# Shaping a nanobody to an acidic surface on a bacterial carrier domain

A surface that mixes carboxylates with exposed hydrocarbon poses a double problem. A binder must cover the nonpolar groups closely, yet repay any charged group that it strips of water. The target here, a bacterial carrier domain-containing protein, presents such a site, with aspartate-rich loops beside helices bearing valine, isoleucine and phenylalanine.

Target sequence: MNDKDILNALTQVFSDVFDDDDIVLAPDMTADNIDGWDSQTHVILIVAAEQRFGIKFRTAELESLKNVGHFAQLIQSKLEGAAVS

Starting nanobody: QVQLVESGGGSVQAGGSLRLSCAASGVTSDRTMMGWFRQAPGKQREFVAAIVVRRDPIYYADSVKGRFTITRDNAKNTMYLQMDSLKPEDTAVYYCNARILPKSAPHPTYWGQGTQVTVSS

Modelled complex:
Amino acid sequence: MNDKDILNALTQVFSDVFDDDDIVLAPDMTADNIDGWDSQTHVILIVAAEQRFGIKFRTAELESLKNVGHFAQLIQSKLEGAAVS
Amino acid sequence: QVQLVESGGGSVQAGGSLRLSCAASGVTSDRTMMGWFRQAPGKQREFVAAIVVRRDPIYYADSVKGRFTITRDNAKNTMYLQMDSLKPEDTAVYYCNARILPKSAPHPTYWGQGTQVTVSS
Repeated sequence: MNDKDILNALTQVFSDVFDDDDIVLAPDMTADNIDGWDSQTHVILIVAAEQRFGIKFRTAELESLKNVGHFAQLIQSKLEGAAVS
Repeated sequence: QVQLVESGGGSVQAGGSLRLSCAASGVTSDRTMMGWFRQAPGKQREFVAAIVVRRDPIYYADSVKGRFTITRDNAKNTMYLQMDSLKPEDTAVYYCNARILPKSAPHPTYWGQGTQVTVSS
């Protein structure tokens, strides 16, 4: 998947978790930009992304996430890594 | 006003099954996420399963995937957690959770008082 495809799929993940079809993700968005994104919904968003993309995140990777763009880049890295192994 | 009442907890041997129920009342929005969290002694509360009421997606923690099933009866406004193939590490207090999802504020979160699940080896 390319970067645009990942961001679109991740937007659907957020839309499903928050029951909101009007969500439009931008790379610089954080929890400050999305109402209801807190520590508990963060865990659910991670689980939802793992399910959507068929990947697993390590704890250290999650601690370094700063925004939606970083989230998408991490997803891309996991997908490329899974294809190599 | 908003009340979440859990039931169905108890003691069971490893490999056994339990079904938890969470009856919700006073919720005024159909934009909700309902789910289960659990907390074992000396550990942080962890996510178990969730369902978005108006949509199909259901989410499970890896540790319970394939063994636990979350369902909802819309007519009774009740959520269930069917727990099969129980293991001692599933021992915890299980909390029902309801979260009003934002499209406009406010979007509060509600918790039940919890129900004890104990799995003996």

Residues are numbered sequentially along each chain, without an antibody numbering scheme. Every structure and every change in binding described here is a prediction, and none has been measured. In each round a script makes several swaps in the nanobody, and the variant is compared with the parent sequence, the best design so far. Swapped residues always belong to the binder, and the partners they touch to the target.

Round 1. The swaps are p.Met33Leu + p.Pro108Glu. Met33, in CDR1, lies against the target's Val17 and Ile44, while Pro108, in CDR3, has no lasting partner. The calculation favors the pair, and the variant becomes the parent sequence. Leu33 keeps only Ile44, Glu108 makes no stable contact, and the binder's His107 now meets Gly36. Branched leucine may settle more firmly than flexible methionine, but the contacts do not explain the gain.

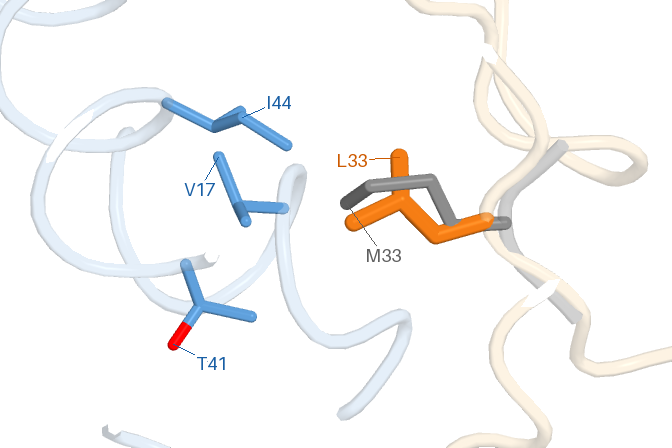
The p.Met33Leu swap near Val17, Thr41 and Ile44, with the old side chain gray, the new one orange and target residues blue. In every panel, a dashed line is a polar contact in that particular model; the text counts only contacts that most of the models share.

Round 2. In p.Tyr59Leu + p.Leu101Phe + p.Thr109Ser, the CDR2 tyrosine starts out covering Val17, Ile44 and Ala48. In CDR3, Leu101 rests on Phe18 and Thr109 grazes Gln40. The variant is disfavored and set aside. Leu59 reaches Val47 and Ala48 but leaves Val17 and Ile44, Phe101 stays on Phe18, and Ser109 loses touch. Leucine probably spans this nonpolar patch less well than a broad ring.

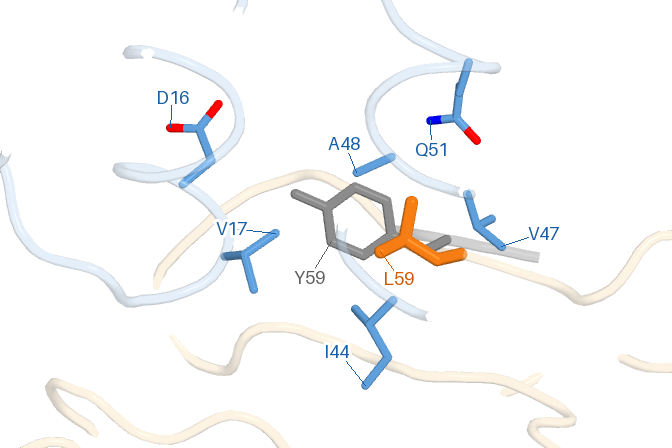
The p.Tyr59Leu swap among the target's Val17, Ile44, Val47 and Ala48.

Round 3. Arginines give way in p.Arg31Tyr + p.Arg54His + p.Arg99Glu. Arg31 (CDR1) hydrogen-bonds to the Asp19 backbone, and Arg54 (CDR2) forms a salt bridge with its side chain. Arg99 (CDR3) pairs with Asp38 and touches Gln40 and Thr41. Predicted binding is essentially unchanged, so the parent stays. Tyr31 and His54 both remain on Asp19, and Glu99 holds Gln40 and Thr41 despite facing a like charge. A new hydrogen bond from the binder's His107 to Asp38 may offset the lost ion pairs.

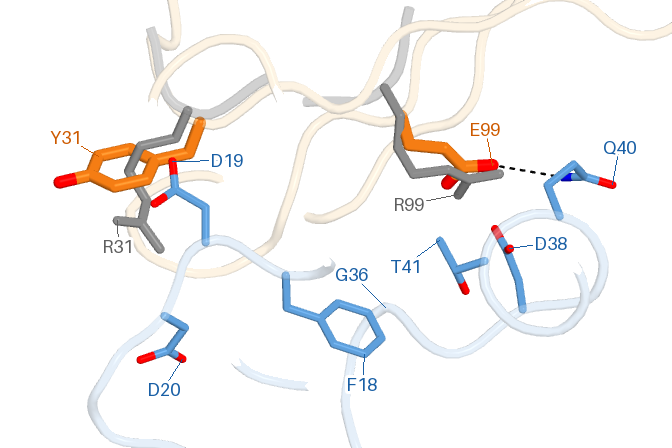
The p.Arg99Glu and p.Arg31Tyr swaps, with the target's Asp19, Asp38, Gln40 and Thr41.

Round 4. Next comes p.Arg31His + p.Val52Leu + p.Arg55Gln. Arg31 contacts Asp19; in CDR2, Val52 sits against Val17 and Asp19, and Arg55 forms salt bridges with Asp16, Asp19 and Asp21. The calculation strongly disfavors this set, and it is dropped. His31 still hydrogen-bonds to Asp19, but Leu52 leaves Val17 and Gln55 finds no partner. Removing a cation from amid clustered carboxylates is the likeliest cost.

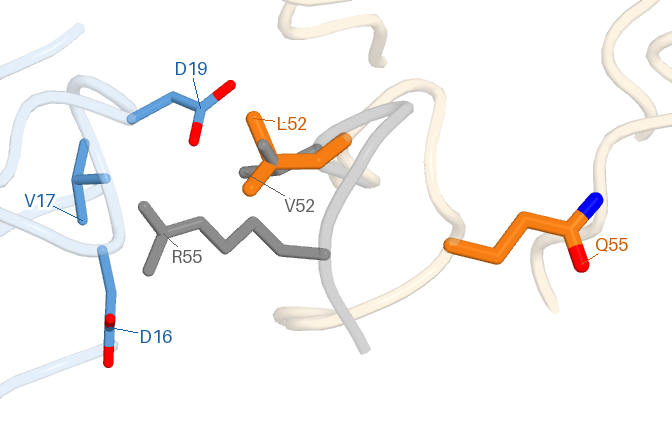
The p.Arg55Gln and p.Val52Leu swaps near Asp16, Val17 and Asp19, with the old binder superimposed on the new pose.

Round 5. With p.Leu33Phe + p.Leu101Phe, rings replace the leucines that touch Ile44 and Phe18, respectively. The result is strongly disfavored, and the parent is retained. Phe33 still meets Ile44, and Phe101 spreads over Phe18, Gly36 and Thr41, while the binder's Arg31 trades its backbone bond at Asp19 for a salt bridge with Asp20. The contacts hardly account for so large a penalty, though a ring at 33 may crowd the interface.

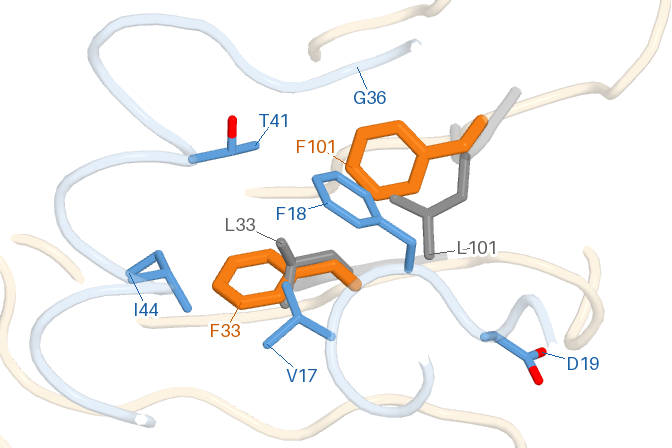
The p.Leu101Phe and p.Leu33Phe swaps beside the target's Phe18, Gly36, Thr41 and Ile44.

Round 6. The set p.Leu33Tyr + p.Arg55Asn + p.Leu101Asp alters the residues facing Ile44, the Asp16 cluster and Phe18. It is heavily disfavored by the calculation and goes no further. The binder shifts on the target: Tyr33 lies on Thr41 and Ile44, Asn55 only brushes Asp16, and Asp101 disengages. Added bulk, lost salt bridges and a carboxylate in place of a nonpolar contact could each contribute.

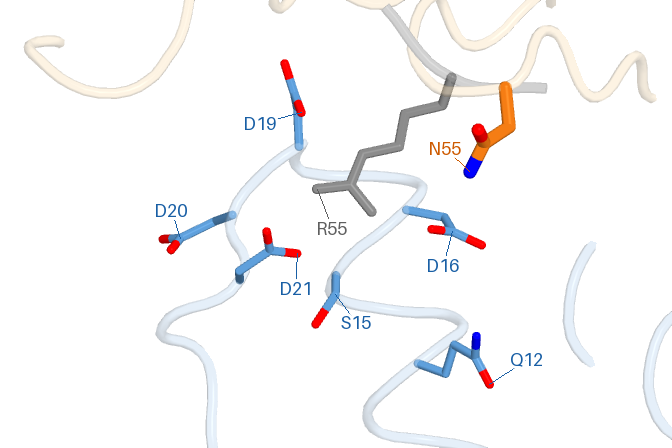
The p.Arg55Asn swap facing the target's Asp16, Asp19 and Asp21.

Round 7. In p.Tyr59Gly + p.Lys103Arg, the outgoing residues are the tyrosine over Val17, Ile44 and Ala48 and a CDR3 lysine paired with Asp20 and Asp22. The calculation strongly disfavors the variant, which is discarded. No reliable binding arrangement emerges, so new contacts cannot be assigned. Since arginine preserves the charge at 103, suspicion falls on the missing side chain at 59.

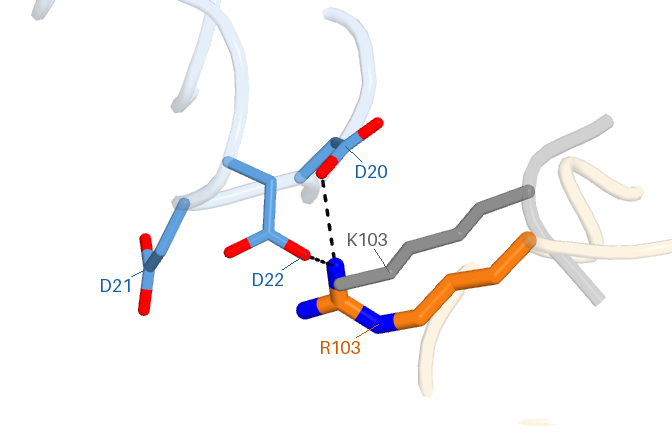
The p.Lys103Arg swap near the target's Asp20, Asp21 and Asp22.

Round 8. The swaps are p.Ala50Leu + p.Arg99Gln + p.Leu101Val. Ala50, in CDR2, just reaches Ile44, Arg99 engages Asp38, Gln40 and Thr41, and Leu101 touches Phe18. This combination is disfavored, leaving the parent in place. Gln99 makes only glancing contacts, and Val101 meets Phe18 and Gly36. Leu50 presses on Ile44, but the binder's Leu33 loses that residue and its Phe47 loses Val43, suggesting that the larger side chain displaces its neighbors.

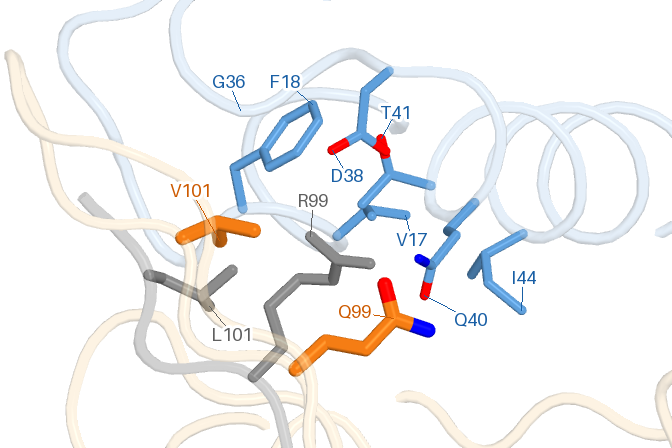
The p.Arg99Gln and p.Leu101Val swaps, with the target's Phe18, Gly36, Asp38, Gln40 and Thr41.

Round 9. Small hydroxyl-bearing residues enter with p.Arg99Ser + p.His107Thr, replacing the arginine at Asp38 and the CDR3 histidine against Gly36. The calculation disfavors them, and neither is kept. Thr107 gains a hydrogen bond to the Gly36 backbone, but Ser99 scarcely reaches Thr41 and the binder's Pro102 leaves Asp35. The contacts single out no clear cause.

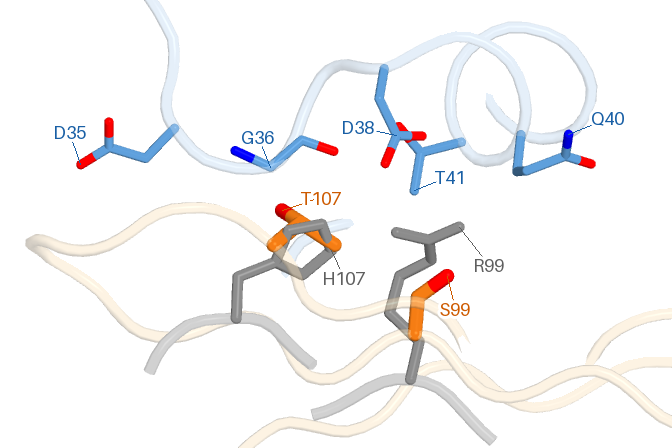
The p.His107Thr and p.Arg99Ser swaps near the target's Gly36, Asp38 and Thr41.

Round 10. The pair p.Arg99Phe + p.Leu101Phe again changes the partners of Asp38 and Phe18. The calculation is indifferent, and the parent stands. Phe99 lies across Gln40, Thr41 and Ile44, while Phe101 keeps Phe18. Nonpolar contact may stand in for the lost salt bridge; as in round 3, position 99 need not be positive.

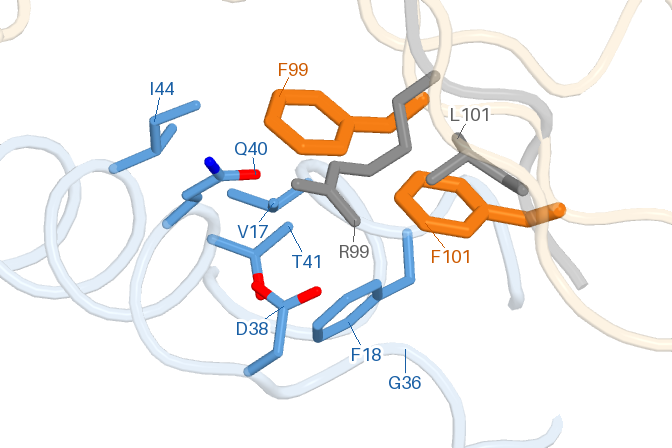
The p.Arg99Phe and p.Leu101Phe swaps among the target's Phe18, Gln40, Thr41 and Ile44.

Round 11. In p.Arg99Lys + p.Leu101Phe + p.His107Ser, the old residues chiefly contact Asp38, Phe18 and Gly36, in that order. The variant is favored by the calculation and becomes the parent sequence. Lys99 keeps the Asp38 salt bridge and touches Gly36 and Thr41, and Phe101 rests on Phe18. Ser107 hydrogen-bonds to Asp35 and to the Gly36 backbone. A small donor plausibly fits closely against this target loop, although the credit belongs to the set.

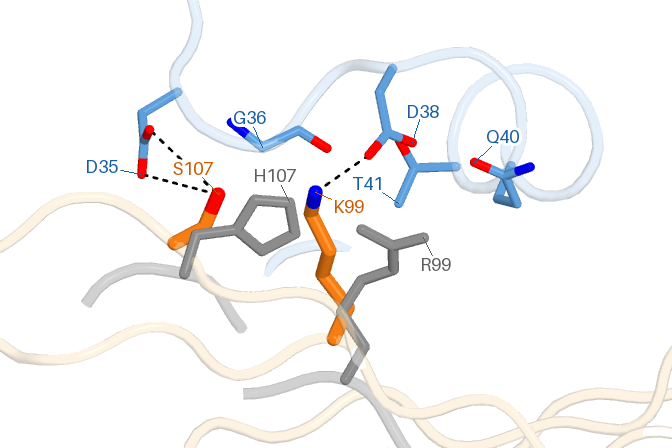
The p.Arg99Lys and p.His107Ser swaps beside the target's Asp35, Gly36 and Asp38.

Round 12. The swaps are p.Pro57Gly + p.Ile58Thr + p.Ala105Pro. In CDR2, Pro57 touches Asp16 and the Ile58 backbone hydrogen-bonds to Gln51; Ala105, in CDR3, has no regular partner. The calculation favors this variant, which takes over as parent. Gly57 leaves the target, Thr58 and Pro105 merely skim Gln51 and Asp35, and the binder's Phe101 adds Gly36. These contacts do not explain the gain, which may come from altered loop flexibility.

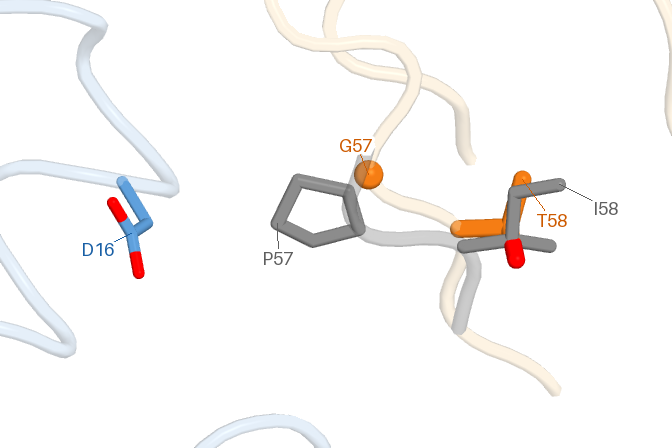
The p.Ile58Thr and p.Pro57Gly swaps, with the target's Asp16.

Round 13. Next is p.Arg31Lys + p.Tyr59Phe + p.Ser107Asp. Arg31 now bonds to the backbone of Phe18 and Asp19 and pairs with Asp20, Tyr59 covers its nonpolar patch, and Ser107 bonds to Asp35. The set is strongly disfavored and is not retained. Lys31 keeps the salt bridge without the backbone bonds, Phe59 loses Ile44, and Asp107 bonds only to the Gly36 backbone. Each loss may matter, as may bringing a carboxylate toward an acidic loop.

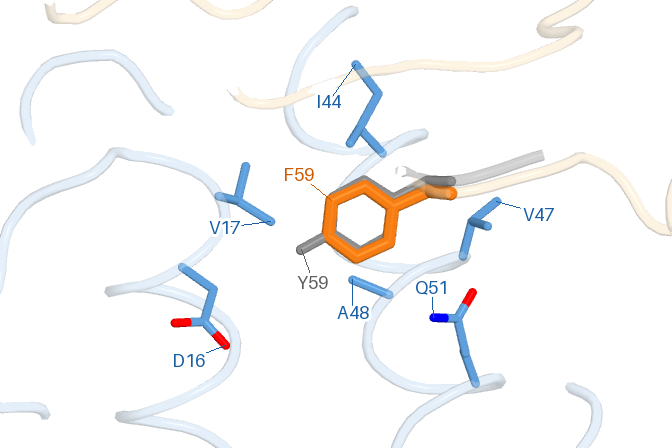
The p.Tyr59Phe swap over the target's Val17, Ile44 and Ala48.

Round 14. CDR2 receives p.Val52Pro + p.Arg54Lys + p.Arg55Lys. Val52 touches Val17, Arg54 pairs with Asp19, and Arg55 with Asp16, Asp19 and Asp21. The calculation disfavors the change, so the parent remains. Pro52 moves to Asp19. Both lysines hydrogen-bond to Asp19 through backbone but form no salt bridge with it, although Lys55 retains Asp16 and Asp21. With charge unchanged, the broad guanidinium group or the loop's shape probably matters.

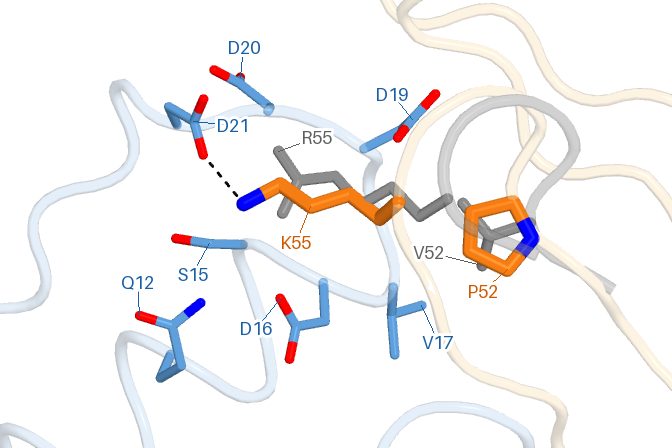
The p.Arg55Lys and p.Val52Pro swaps near the target's Asp16, Val17, Asp19 and Asp21.

Round 15. In p.Arg31His + p.Lys99Arg + p.Phe101Pro, Arg31 begins on the Phe18 to Asp20 stretch, Lys99 at Asp38, and Phe101 on Phe18 and Gly36. The variant is disfavored and abandoned. His31 holds only Asp19, Arg99 resumes its original contacts, and Pro101 comes off the target. The binder's Pro102 reaches Phe18, but perhaps too weakly to make up for the ring and for the bonds lost at 31.

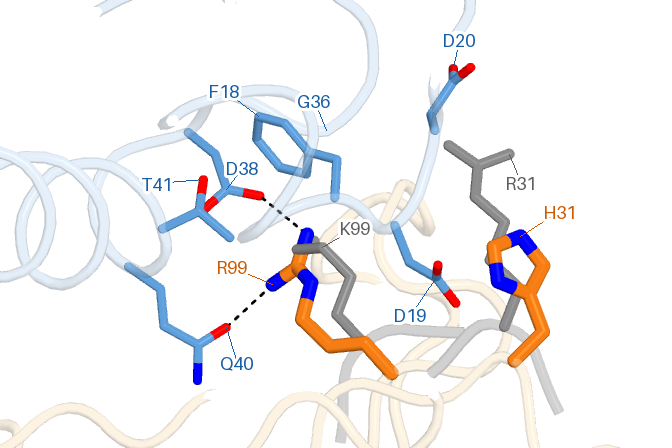
The p.Lys99Arg and p.Arg31His swaps, with the target's Asp19, Asp20, Asp38 and Gln40.

Round 16. The swaps are p.Gly57Ile + p.Lys99Ile + p.Thr109Ser. Gly57 has no stable contact, Lys99 engages Gly36, Asp38 and Thr41, and Thr109 grazes Asp38. The calculation finds little difference, and the parent is kept. Ile99 only brushes Thr41 and Ser109 touches nothing consistently, but Ile57 and the binder's Val52 both settle on Asp16. Gains in CDR2 may balance losses in CDR3.

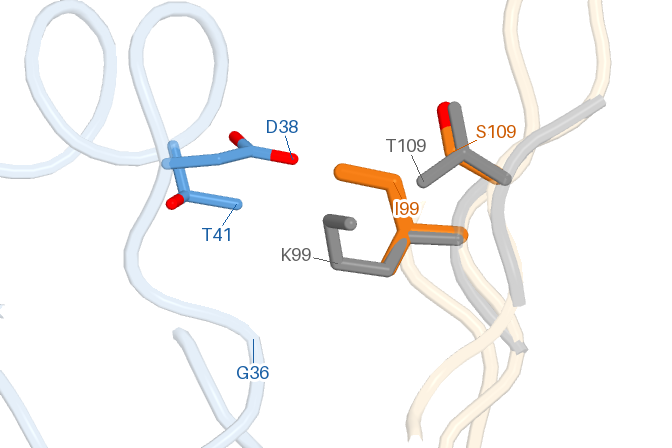
The p.Lys99Ile and p.Thr109Ser swaps near the target's Gly36, Asp38 and Thr41.

Round 17. The set p.Arg54Ile + p.Arg55Lys + p.Tyr59Arg replaces the arginines around Asp19 and the ring over Val17, Ile44 and Ala48. It is strongly disfavored by the calculation and dropped. Ile54 hardly reaches Asp19, Lys55 pairs with Asp19 and Asp21 but loses Asp16, and Arg59 keeps only Ala48. CDR2 seems to weaken both its ionic and its nonpolar hold, with a charge now placed at a hydrocarbon patch.

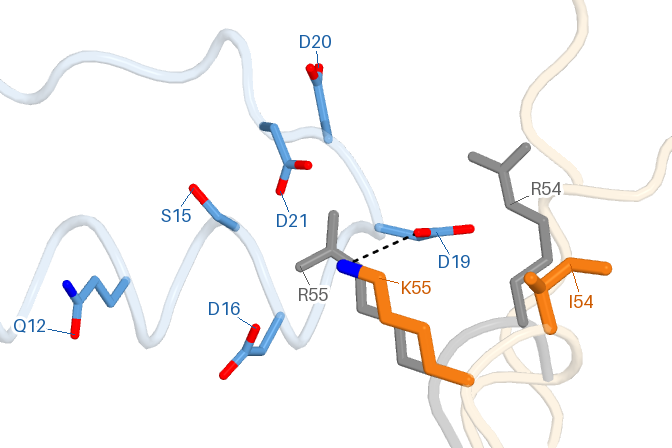
The p.Arg55Lys and p.Arg54Ile swaps facing the target's Asp16, Asp19 and Asp21.

Round 18. CDR3 receives p.Pro106Ser + p.Ser107Tyr + p.Thr109His. Pro106 and Thr109 lightly touch Asp35 and Asp38, respectively, and Ser107 hydrogen-bonds to Asp35. The calculation disfavors the variant, and the parent stays. Ser106 remains marginal, His109 has no partner, and Tyr107 lies against Asp35 and Gly36 without hydrogen bonds. Bulk appears to be a poor substitute for serine's close polar fit.

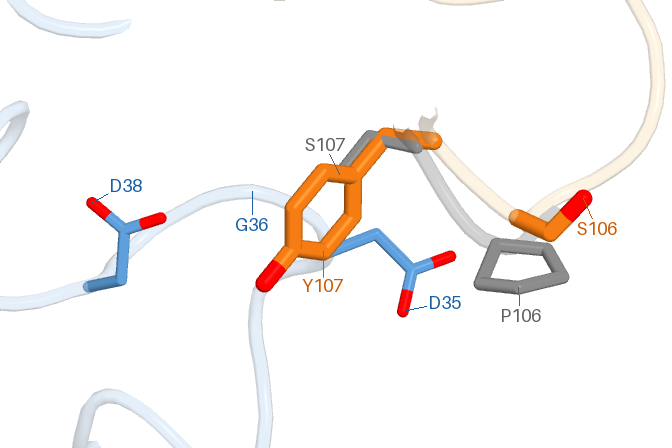
The p.Ser107Tyr and p.Pro106Ser swaps beside the target's Asp35, Gly36 and Asp38.

The best design is the variant from round 12, which also carries the swaps of rounds 1 and 11. The calculation strongly favors it over the starting nanobody and models its interface with confidence.

Final nanobody: QVQLVESGGGSVQAGGSLRLSCAASGVTSDRTLMGWFRQAPGKQREFVAAIVVRRDGTYYADSVKGRFTITRDNAKNTMYLQMDSLKPEDTAVYYCNAKIFPKSPPSETYWGQGTQVTVSS

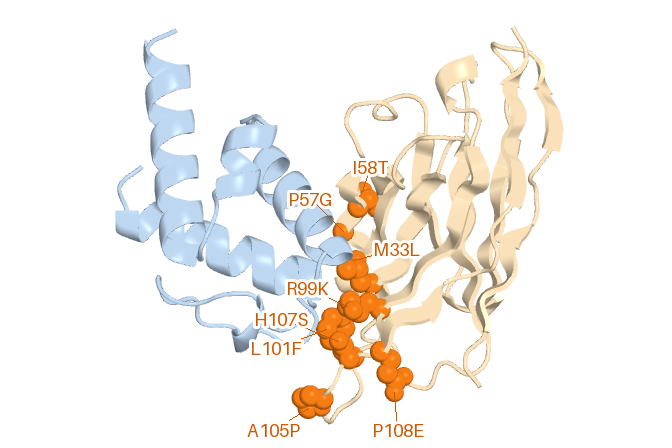
The whole final complex, with the target pale blue, the binder pale orange and side chains that differ from the start as orange spheres.

Because swaps came in groups, the preferences at single positions are inferences. The predictions favor a binder that covers the target's Val17, Val43, Ile44, Val47 and Ala48 with Tyr59 and the framework's Phe47, supported by the modestly sized Leu33, Ala50 and Val52. They favor arginine at 55 among Asp16, Asp19 and Asp21, since every variant that replaced it, or Tyr59, was disfavored. Arg31 and Arg54 reinforce this acidic edge but appear more replaceable.

In CDR3, the predictions favor a nonpolar residue such as Phe101 on the target's Phe18 and a small hydrogen-bond donor, Ser107, at Asp35. Lys99 suits Asp38, though that salt bridge is not essential. The changes to avoid are rings at 33, added bulk at 50, a neutral amide or lysine at 55, loss of the tyrosine at 59, aspartate or proline at 101, and an acidic or bulky replacement for Ser107.